Student: The target is Phage-associated protein, BcepMu gp16 family, from Gammaproteobacteria.

Target sequence: MNKRQIQARLIERGSNFRQFALGAGYEPRTVTQAVSRWAGKKELPRGRLTYKILRDLSVAIGGEVTPGILGNVE

Starting antibody Fv, numbered sequentially along each chain: VH: EVQLVQSGAEVKKPGESLKISCKGSGYTFTNYDIGWVRQMPGKGLEWMGIIEISSSVTRYSPSFQGQVTISADKSITTAYLQWSSLKASDTAMYYCARNYSRGETDLADLWGQGTLVTVSS VL: DIVMTQTPLSSPVTLGQPASISCRSSQSLVNLNGKNMLSWLQQRPGQPPRLLIYEASNRFSGVPDRFSGSGAGTDFTLKISRVEAEDVGVYYCMQDVQIPDTFGGGTKVEIK

Structure prediction before any mutation:
């Protein structure tokens, strides 16, 4: 999912990157950096903070930012 | 009181199954991940894997992928580590530790007392 | 995987004297937010590990101020300013910047 698609889904839910970040306990810049590096990627990050941000964001928008980020949920 | 309490010591034979537990109490269980760490006799610490309680997502060290199963039951605030077929080389102390998983904070601040697993014929 | 190398392997010290433990990582431990994701753990004989220092230099609640951590990037140090009898044990550095988490090999502190 690219950055524009992610942003559109946040807007549909009455949110934005800043509001998502603050509500989830992240600095807005940290979220923006994670999205800028990983939006549209086909692999999962190994970094723990990046992984948490992308997983939390995927939950918030109801779709995977990167394929498999929600994949271990039974 | 905030604590992680692990199940008691186990004496097993090779080929037997085992499921050990780690019960969290005194805190909001779903705000934390639970990791498992092995310490073989006289050796250092080895990270085995982690479960994110809120999402049930598990991640394993490559050394332990396919060797153990990590799971949790939110309703009783308990995480588990299990083997389908124990080997003598599984003889070790096993610790659980919690890691705050919400937001940017990532702090492994609490460890269980350990579960000694002895596997011998 | 990030390899963590601790030195020394053993640190016999005279009671009341300082001890210093080095930890070096094969890769930077700086996360996306610019924090050094390096912890120091103490394991007393027969006890579970306990957290001493997090994010390289922050002393955890209840840890005596004779313990201090320093360093950044790939080089980190734990110092005990005046070793007491209760400080005997094995000390580990640990990184949790990326999966899998990894530990140093441990440094045994003992009274000589």
């Amino acid at each position: 999912m690219n950055k524009r698609q992610i942003q559109a889904r946040l807007i549909e839910r009455g949110s934005n990157f800043r509001q998502f970040a603050l509500g989830a306990g992240y600095e807005p810049r940290t979220v923006t950096q994670a999205v800028s590096r990983w939006a549209g990627k086909k692999e999962l990050p190994r970094g723990r903070l990046t992984y948490k941000i992308l997983r939390d964001l995927s939950v918030a928008i109801g779709g995977e930012v990167t394929p498999g980020i929600l994949g271990n949920v039974e | 009181e905030v604590q992680l309490v692990q199940s008691g010591a186990e004496v097993k034979k090779p080929g037997e199954s085992l499921k050990i537990s780690c019960k969290g109490s005194g805190y909001t269980f779903t705000n934390y991940d639970i990791g498992w760490v092995r310490q073989m006799p006289g050796k250092g610490l080895e990270w085995m894997g982690i479960i994110e309680i809120s999402s049930s997502v598990t991640r394993y060290s490559p050394s332990f992928q396919g060797q153990v199963t990590i799971s949790a039951d939110k309703s009783i605030t308990t995480a588990y580590l299990q083997w389908s077929s124990l080997k003598a080389s599984d003889t070790a102390m096993y610790y659980c530790a919690r890691n705050y998983s919400r937001g940017e904070t990532d702090l492994a601040d609490l460890w269980g007392q350990g579960t000694l697993v002895t596997v011998s014929s | 995987d990030i390899v963590m190398t601790q030195t020394p392997l053993s640190s016999p010290v005279t009671l009341g004297q300082p001890a210093s433990i080095s930890c070096r990582s094969s890769q930077s431990l700086v996360n996306l937010n610019g924090k050094n994701m390096l912890s120091w753990l103490q394991q007393r004989p027969g006890q579970p590990p306990r957290l001493l220092i997090y994010e390289a230099s922050n002393r955890f609640s209840g840890v005596p101020d004779r313990f201090s951590g320093s360093g950044a990037g790939t080089d980190f140090t734990l110092k005990i300013s005046r070793v007491e009898a209760e400080d005997v044990g094995v000390y580990y550095c640990m990184q949790d910047v990326q999966i899998p988490d990894t530990f140093g090999g441990g440094t045994k502190v003992e009274i000589k």

All structures and changes in binding here are predictions, not measurements.

What does the first step, heavy G103K + light D96T, do?

Tutor: Predicted affinity is about the same, so the starting design remains the baseline. Heavy G103 grazes target A24, G25 and Y26, and light D96 rests against target R48. Neither replacement holds a steady contact, so those touches seem dispensable, unless a new salt bridge from heavy R102 to target D56 compensates.

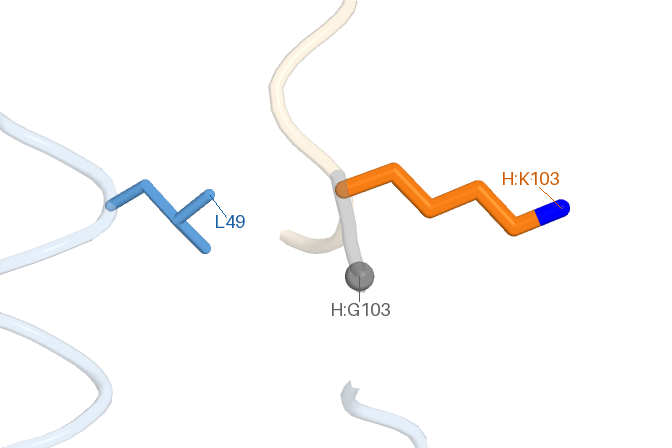
Heavy G103K near target L49, with the old binder overlaid on the new pose (old side chain gray, new orange, target blue). Each close-up shows one of several predicted models, with close polar atoms joined by dashes; some don't hold up in repeat predictions, and the text doesn't count them.

Student: What about heavy Y100V + heavy G103E?

Tutor: It ranks worse and is dropped. Beforehand, heavy Y100 only brushes target K52, and heavy G103 the stretch around target G25. The variant cannot be placed reliably, so contacts cannot explain the loss.

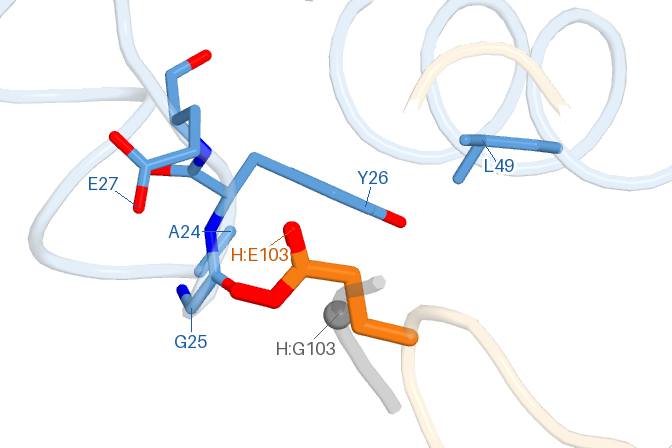
Heavy G103E with target A24, G25, Y26 and E27.

Student: And heavy V57G + light Q98N?

Tutor: The ranking hardly moves, and the baseline stays. Heavy V57 lies against target Y51 and light Q98 against target R46, whereas their smaller replacements make only glancing contacts. Neither packing interaction appears essential.

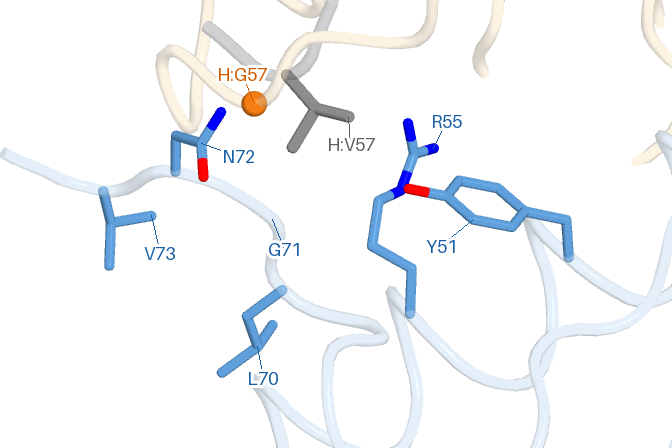
Heavy V57G with target Y51, L70, G71 and N72.

Student: How does heavy E52Y + light Q98E fare?

Tutor: It is a better predicted binder and becomes the baseline. Heavy position 52 trades a salt bridge with target R55 for packing against target Y51. Light E98 keeps the glutamine's contact with target R46 and adds a salt bridge. Aromatic packing, charge pairing or both could account for the gain.

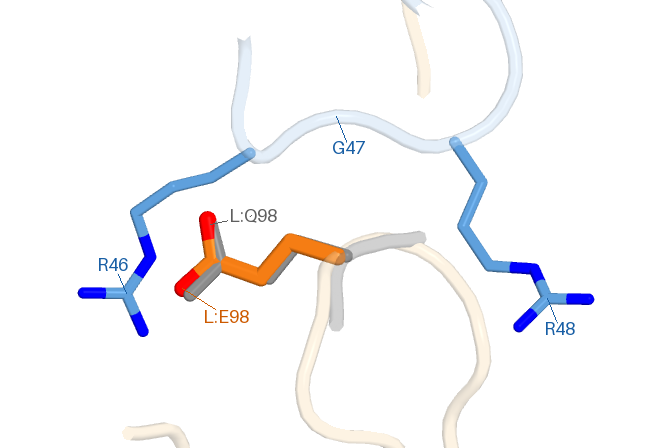
Light Q98E with target R46, G47 and R48.

Student: What comes of heavy D106N + light E98W?

Tutor: Predicted affinity is roughly level, so neither is kept. Heavy N106 loses the aspartate's salt bridge to target R48, but still touches it and hydrogen-bonds to target K52. Light W98 gives up the bridge to target R46 while covering target R46 and G47. These contacts may offset the lost charge pairs.

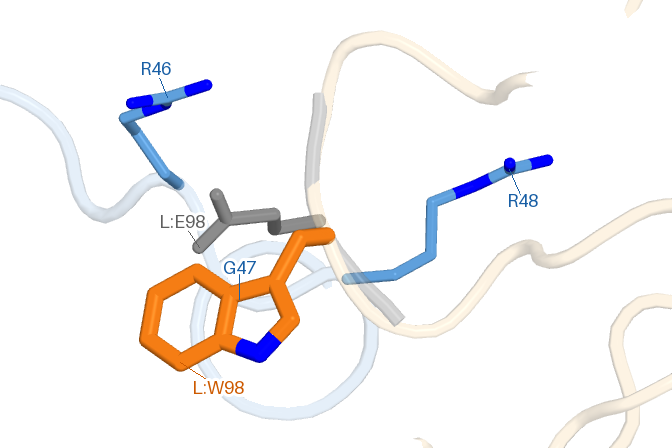
Light E98W with target R46, G47 and R48.

Student: And heavy V57N + heavy N99E?

Tutor: This ranks better, and both carry forward. Heavy position 57 switches from leaning on target L70 to hydrogen-bonding with target Y51. Heavy E99 turns a faint contact with target R48 into a salt bridge, while heavy D106 loses its own. Glutamate may be the better-placed partner, though the step does not isolate it.

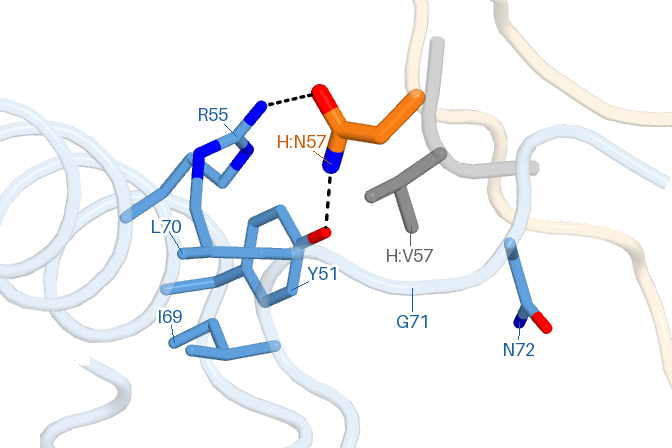
Heavy V57N with target Y51, R55 and L70.

Student: What does heavy I50R + heavy R59K do?

Tutor: Predicted affinity is far lower, and the pair is discarded. Where heavy I50 skims target R48, arginine brings a like charge close. Heavy R59 lies along target L44 and Y51 and hydrogen-bonds to the backbone of target P45, but lysine scarcely reaches the tyrosine. Repulsion and lost anchoring may both contribute.

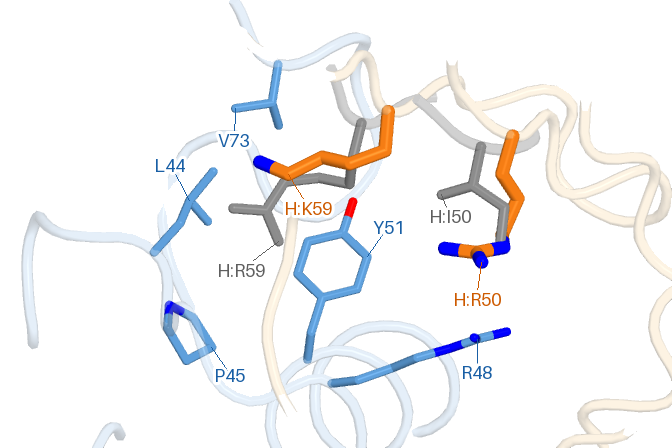
Heavy I50R + heavy R59K with target L44, P45, R48 and Y51.

Student: How about heavy S56R + heavy S101F + light I99R?

Tutor: It is a much poorer predicted binder, so the baseline holds. Heavy R56 loses the serine's faint touch on target N72, and heavy position 101 shifts its backbone hydrogen bond from target K52 to R55. Light R99 keeps the backbone bond to target R46 but sets a positive charge against target R48, a plausible penalty.

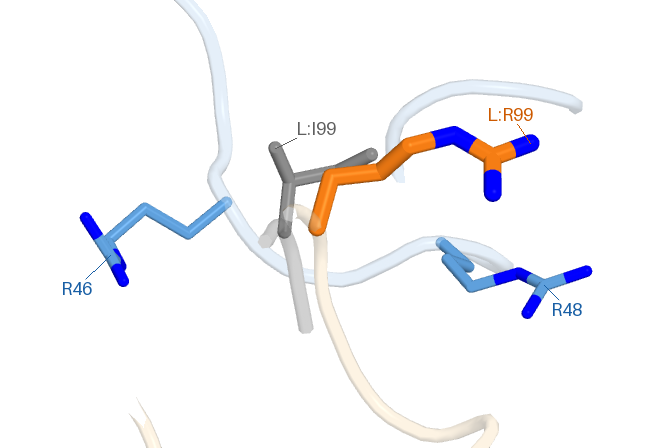
Light I99R with target R46 and R48.

Student: And heavy N57F + heavy S101F + light E98Q?

Tutor: The trio ranks far worse and is set aside. Heavy F57 exchanges a hydrogen bond to target Y51 for packing against target L44, Y51 and G71. Heavy F101 again shifts its backbone bond, and light Q98 loses the salt bridge to target R46. The lost charge or the added bulk could be responsible.

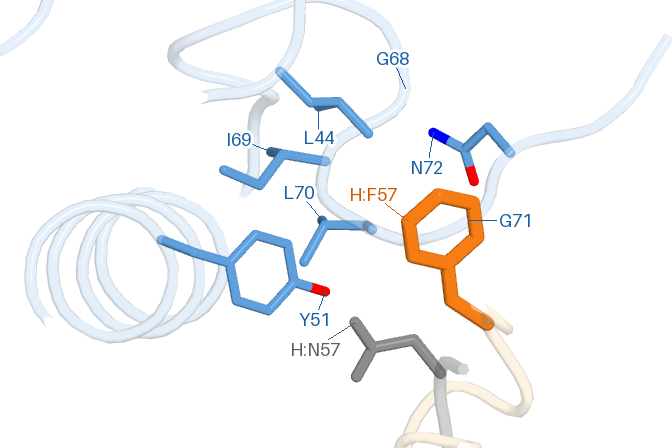
Heavy N57F with target L44, Y51 and G71.

Student: What happens with heavy N57V + heavy R102A + heavy E104P?

Tutor: Together they are expected to help, giving a new baseline. The restored heavy V57 returns to target L70. Heavy A102 makes a backbone hydrogen bond to target K52, which the arginine only grazes. Heavy P104 stays against target Y26 but lets go of target L49 and E27. Heavy Y100 and S101 also gain backbone bonds, so proline or alanine may favor a better-fitting loop shape.

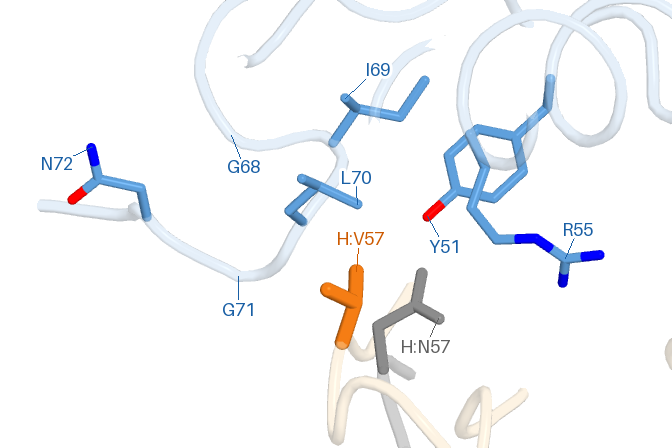
Heavy N57V with target Y51, R55 and L70.

Student: And heavy Y52M + heavy E99Q + light V97W?

Tutor: Predicted affinity is lower, so none is kept. Heavy M52 still meets target Y51, and light W97 retains the backbone bond to target R48 while adding contact with target G47. Heavy Q99 touches target R48 without the glutamate's salt bridge, which may be the cost.

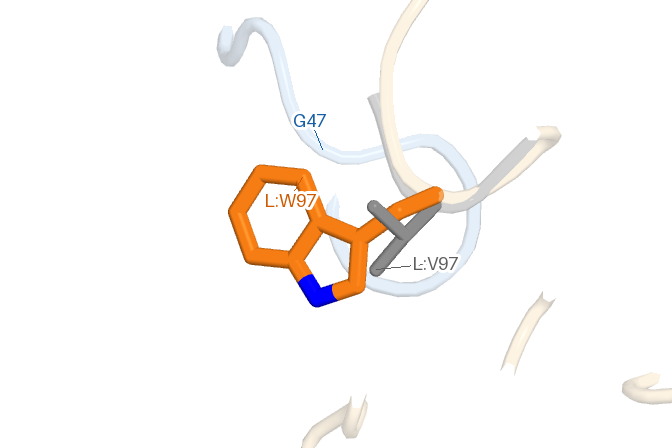
Light V97W with target G47.

Student: Where does heavy R59K + heavy P104E + light L32F land?

Tutor: It ranks far worse and is dropped. Heavy E104 regains target L49 and E27, and light F32 reaches beyond target T30 to A34 and R37. However, heavy K59 keeps only target Y51, losing L44 and P45. Lysine may be a poor substitute for arginine's flat, hydrogen-bonding end, and removing proline may also loosen the loop.

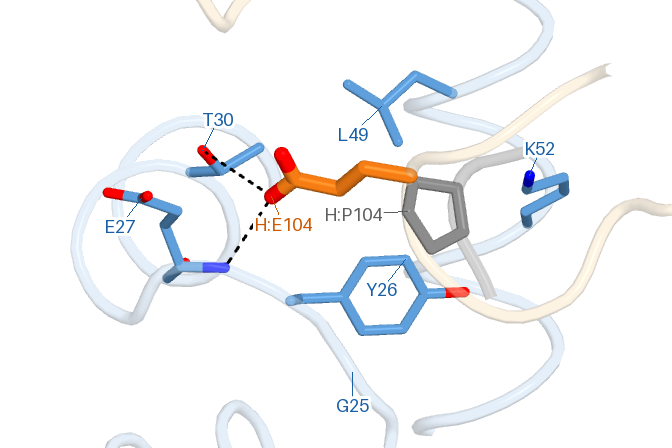
Heavy P104E with target Y26, E27 and L49.

Student: What about heavy E99A + light I99V?

Tutor: These are expected to hurt, so the baseline stays. Heavy A99 cannot form the salt bridge to target R48. Light V99 keeps the isoleucine's backbone bonds to target R46 but no longer packs against R48. Both withdraw contact from one arginine, which probably explains the decline.

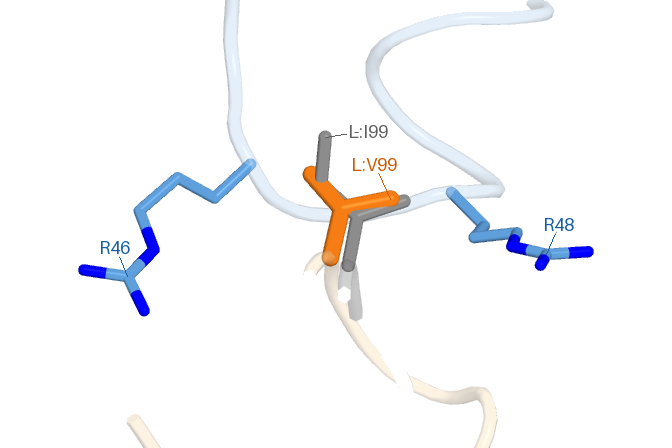
Light I99V with target R46 and R48.

Student: And heavy I50V + light N33I?

Tutor: Predicted affinity is much lower, and both are rejected. Heavy V50 loses a marginal contact with target R48. Light I33 sits against target T30 and L49 but lacks the asparagine's hydrogen bond to that threonine. Leaving the hydroxyl without this partner may be costly, although the heavy replacement could contribute.

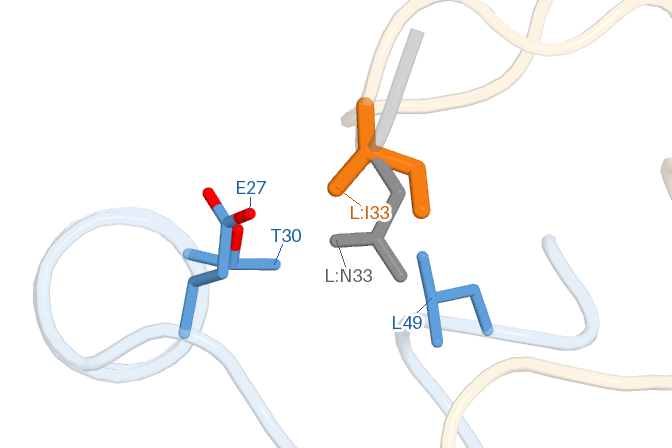
Light N33I with target E27, T30 and L49.

Student: How does heavy R59S + light D96E do?

Tutor: It is a far poorer predicted binder and is not kept. Light position 96 only brushes target R48 with either acid. Heavy S59 loses the arginine's whole hold on target L44, P45 and Y51, making it the likelier cause.

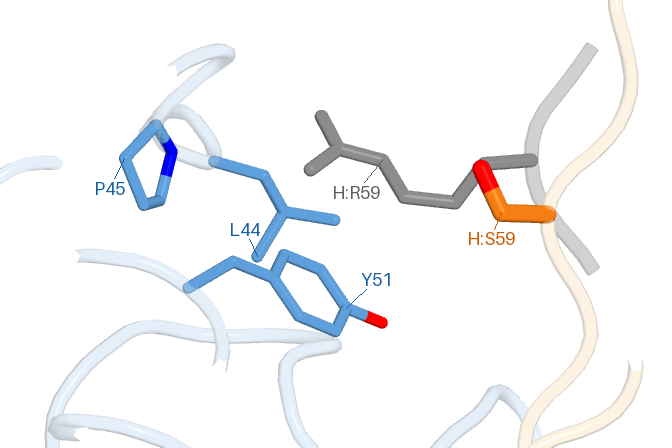
Heavy R59S with target L44, P45 and Y51.

Student: What does light N33D do?

Tutor: Predicted affinity is higher, and this becomes the baseline. Like asparagine, aspartate hydrogen-bonds to target T30 and rests against target L49, so the contacts alone do not explain the gain. Its charge may strengthen that bond or suit this largely positive site.

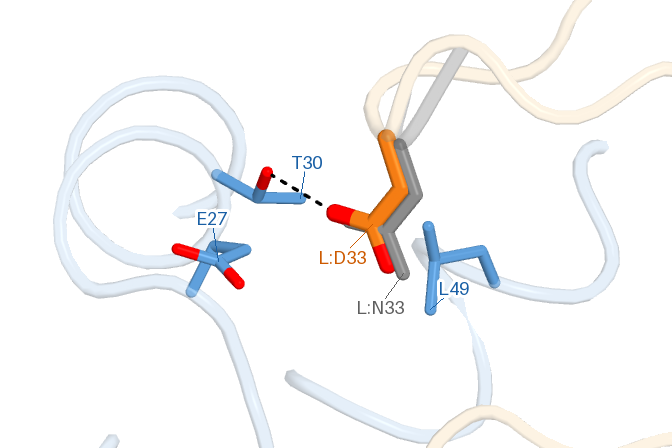
Light N33D with target E27, T30 and L49.

Student: And heavy A102G + light V97T + light D101E?

Tutor: The combination ranks worse and is discarded. Heavy G102 loses the backbone bond to target K52, while light T97 preserves the one to target R48. Light E101 loses the aspartate's salt bridge to target R48, suggesting that length matters as well as charge.

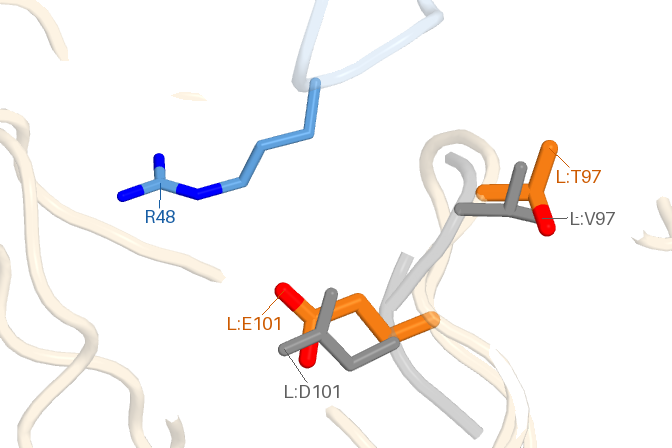
Light V97T + light D101E with target R48.

Student: What about heavy Y100R + light P100A?

Tutor: They are expected to hurt, so the baseline stands. Heavy R100 keeps the backbone bond to target K52. Light A100 loses a slight touch on target R46, and neighboring light E98 and I99 each give up some contact with it. The proline may brace that loop, or the added positive charge may be unwelcome.

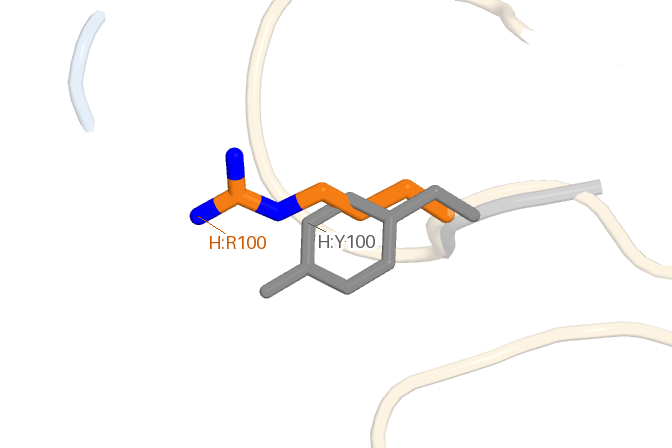
Heavy Y100R, with no target residue near enough to draw.

Student: Which design is best overall?

Tutor: The baseline reached with light N33D, which ranks far better than the start and has a confidently predicted interface. It carries heavy E52Y + heavy N99E + heavy R102A + heavy E104P + light N33D + light Q98E.

Final sequence: VH: EVQLVQSGAEVKKPGESLKISCKGSGYTFTNYDIGWVRQMPGKGLEWMGIIYISSSVTRYSPSFQGQVTISADKSITTAYLQWSSLKASDTAMYYCAREYSAGPTDLADLWGQGTLVTVSS VL: DIVMTQTPLSSPVTLGQPASISCRSSQSLVNLDGKNMLSWLQQRPGQPPRLLIYEASNRFSGVPDRFSGSGAGTDFTLKISRVEAEDVGVYYCMQDVEIPDTFGGGTKVEIK

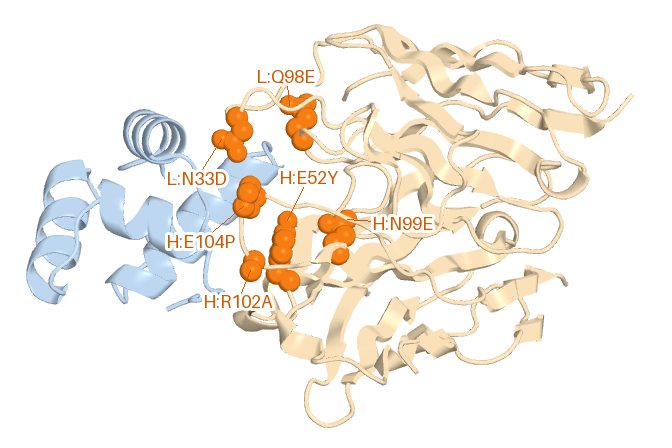
The final complex, with the target pale blue, the binder pale orange and side chains differing from the start as orange spheres.

Student: So what does this target want from a binder?

Tutor: The predictions favor well-placed acids facing its basic residues. Heavy E99 and light D101 pair with target R48, light D1 and E98 with target R46, heavy D106 with target K52, and heavy D33 with target R55. At light position 33, they favor a small hydrogen-bond acceptor for target T30. Aspartate there is the only replacement tested alone, so other preferences are inferred.

They also favor arginine at heavy 59 against target L44, P45 and Y51, with heavy Y52 packing alongside. Heavy A102 and P104 suit a loop whose backbone grips target K52, while nonpolar light I99 lies against target R46 and R48.

They disfavor positive charge near target R48, removing or lengthening the acids that pair with it, a hydrophobic residue at light 33, and replacing heavy R59, even with lysine.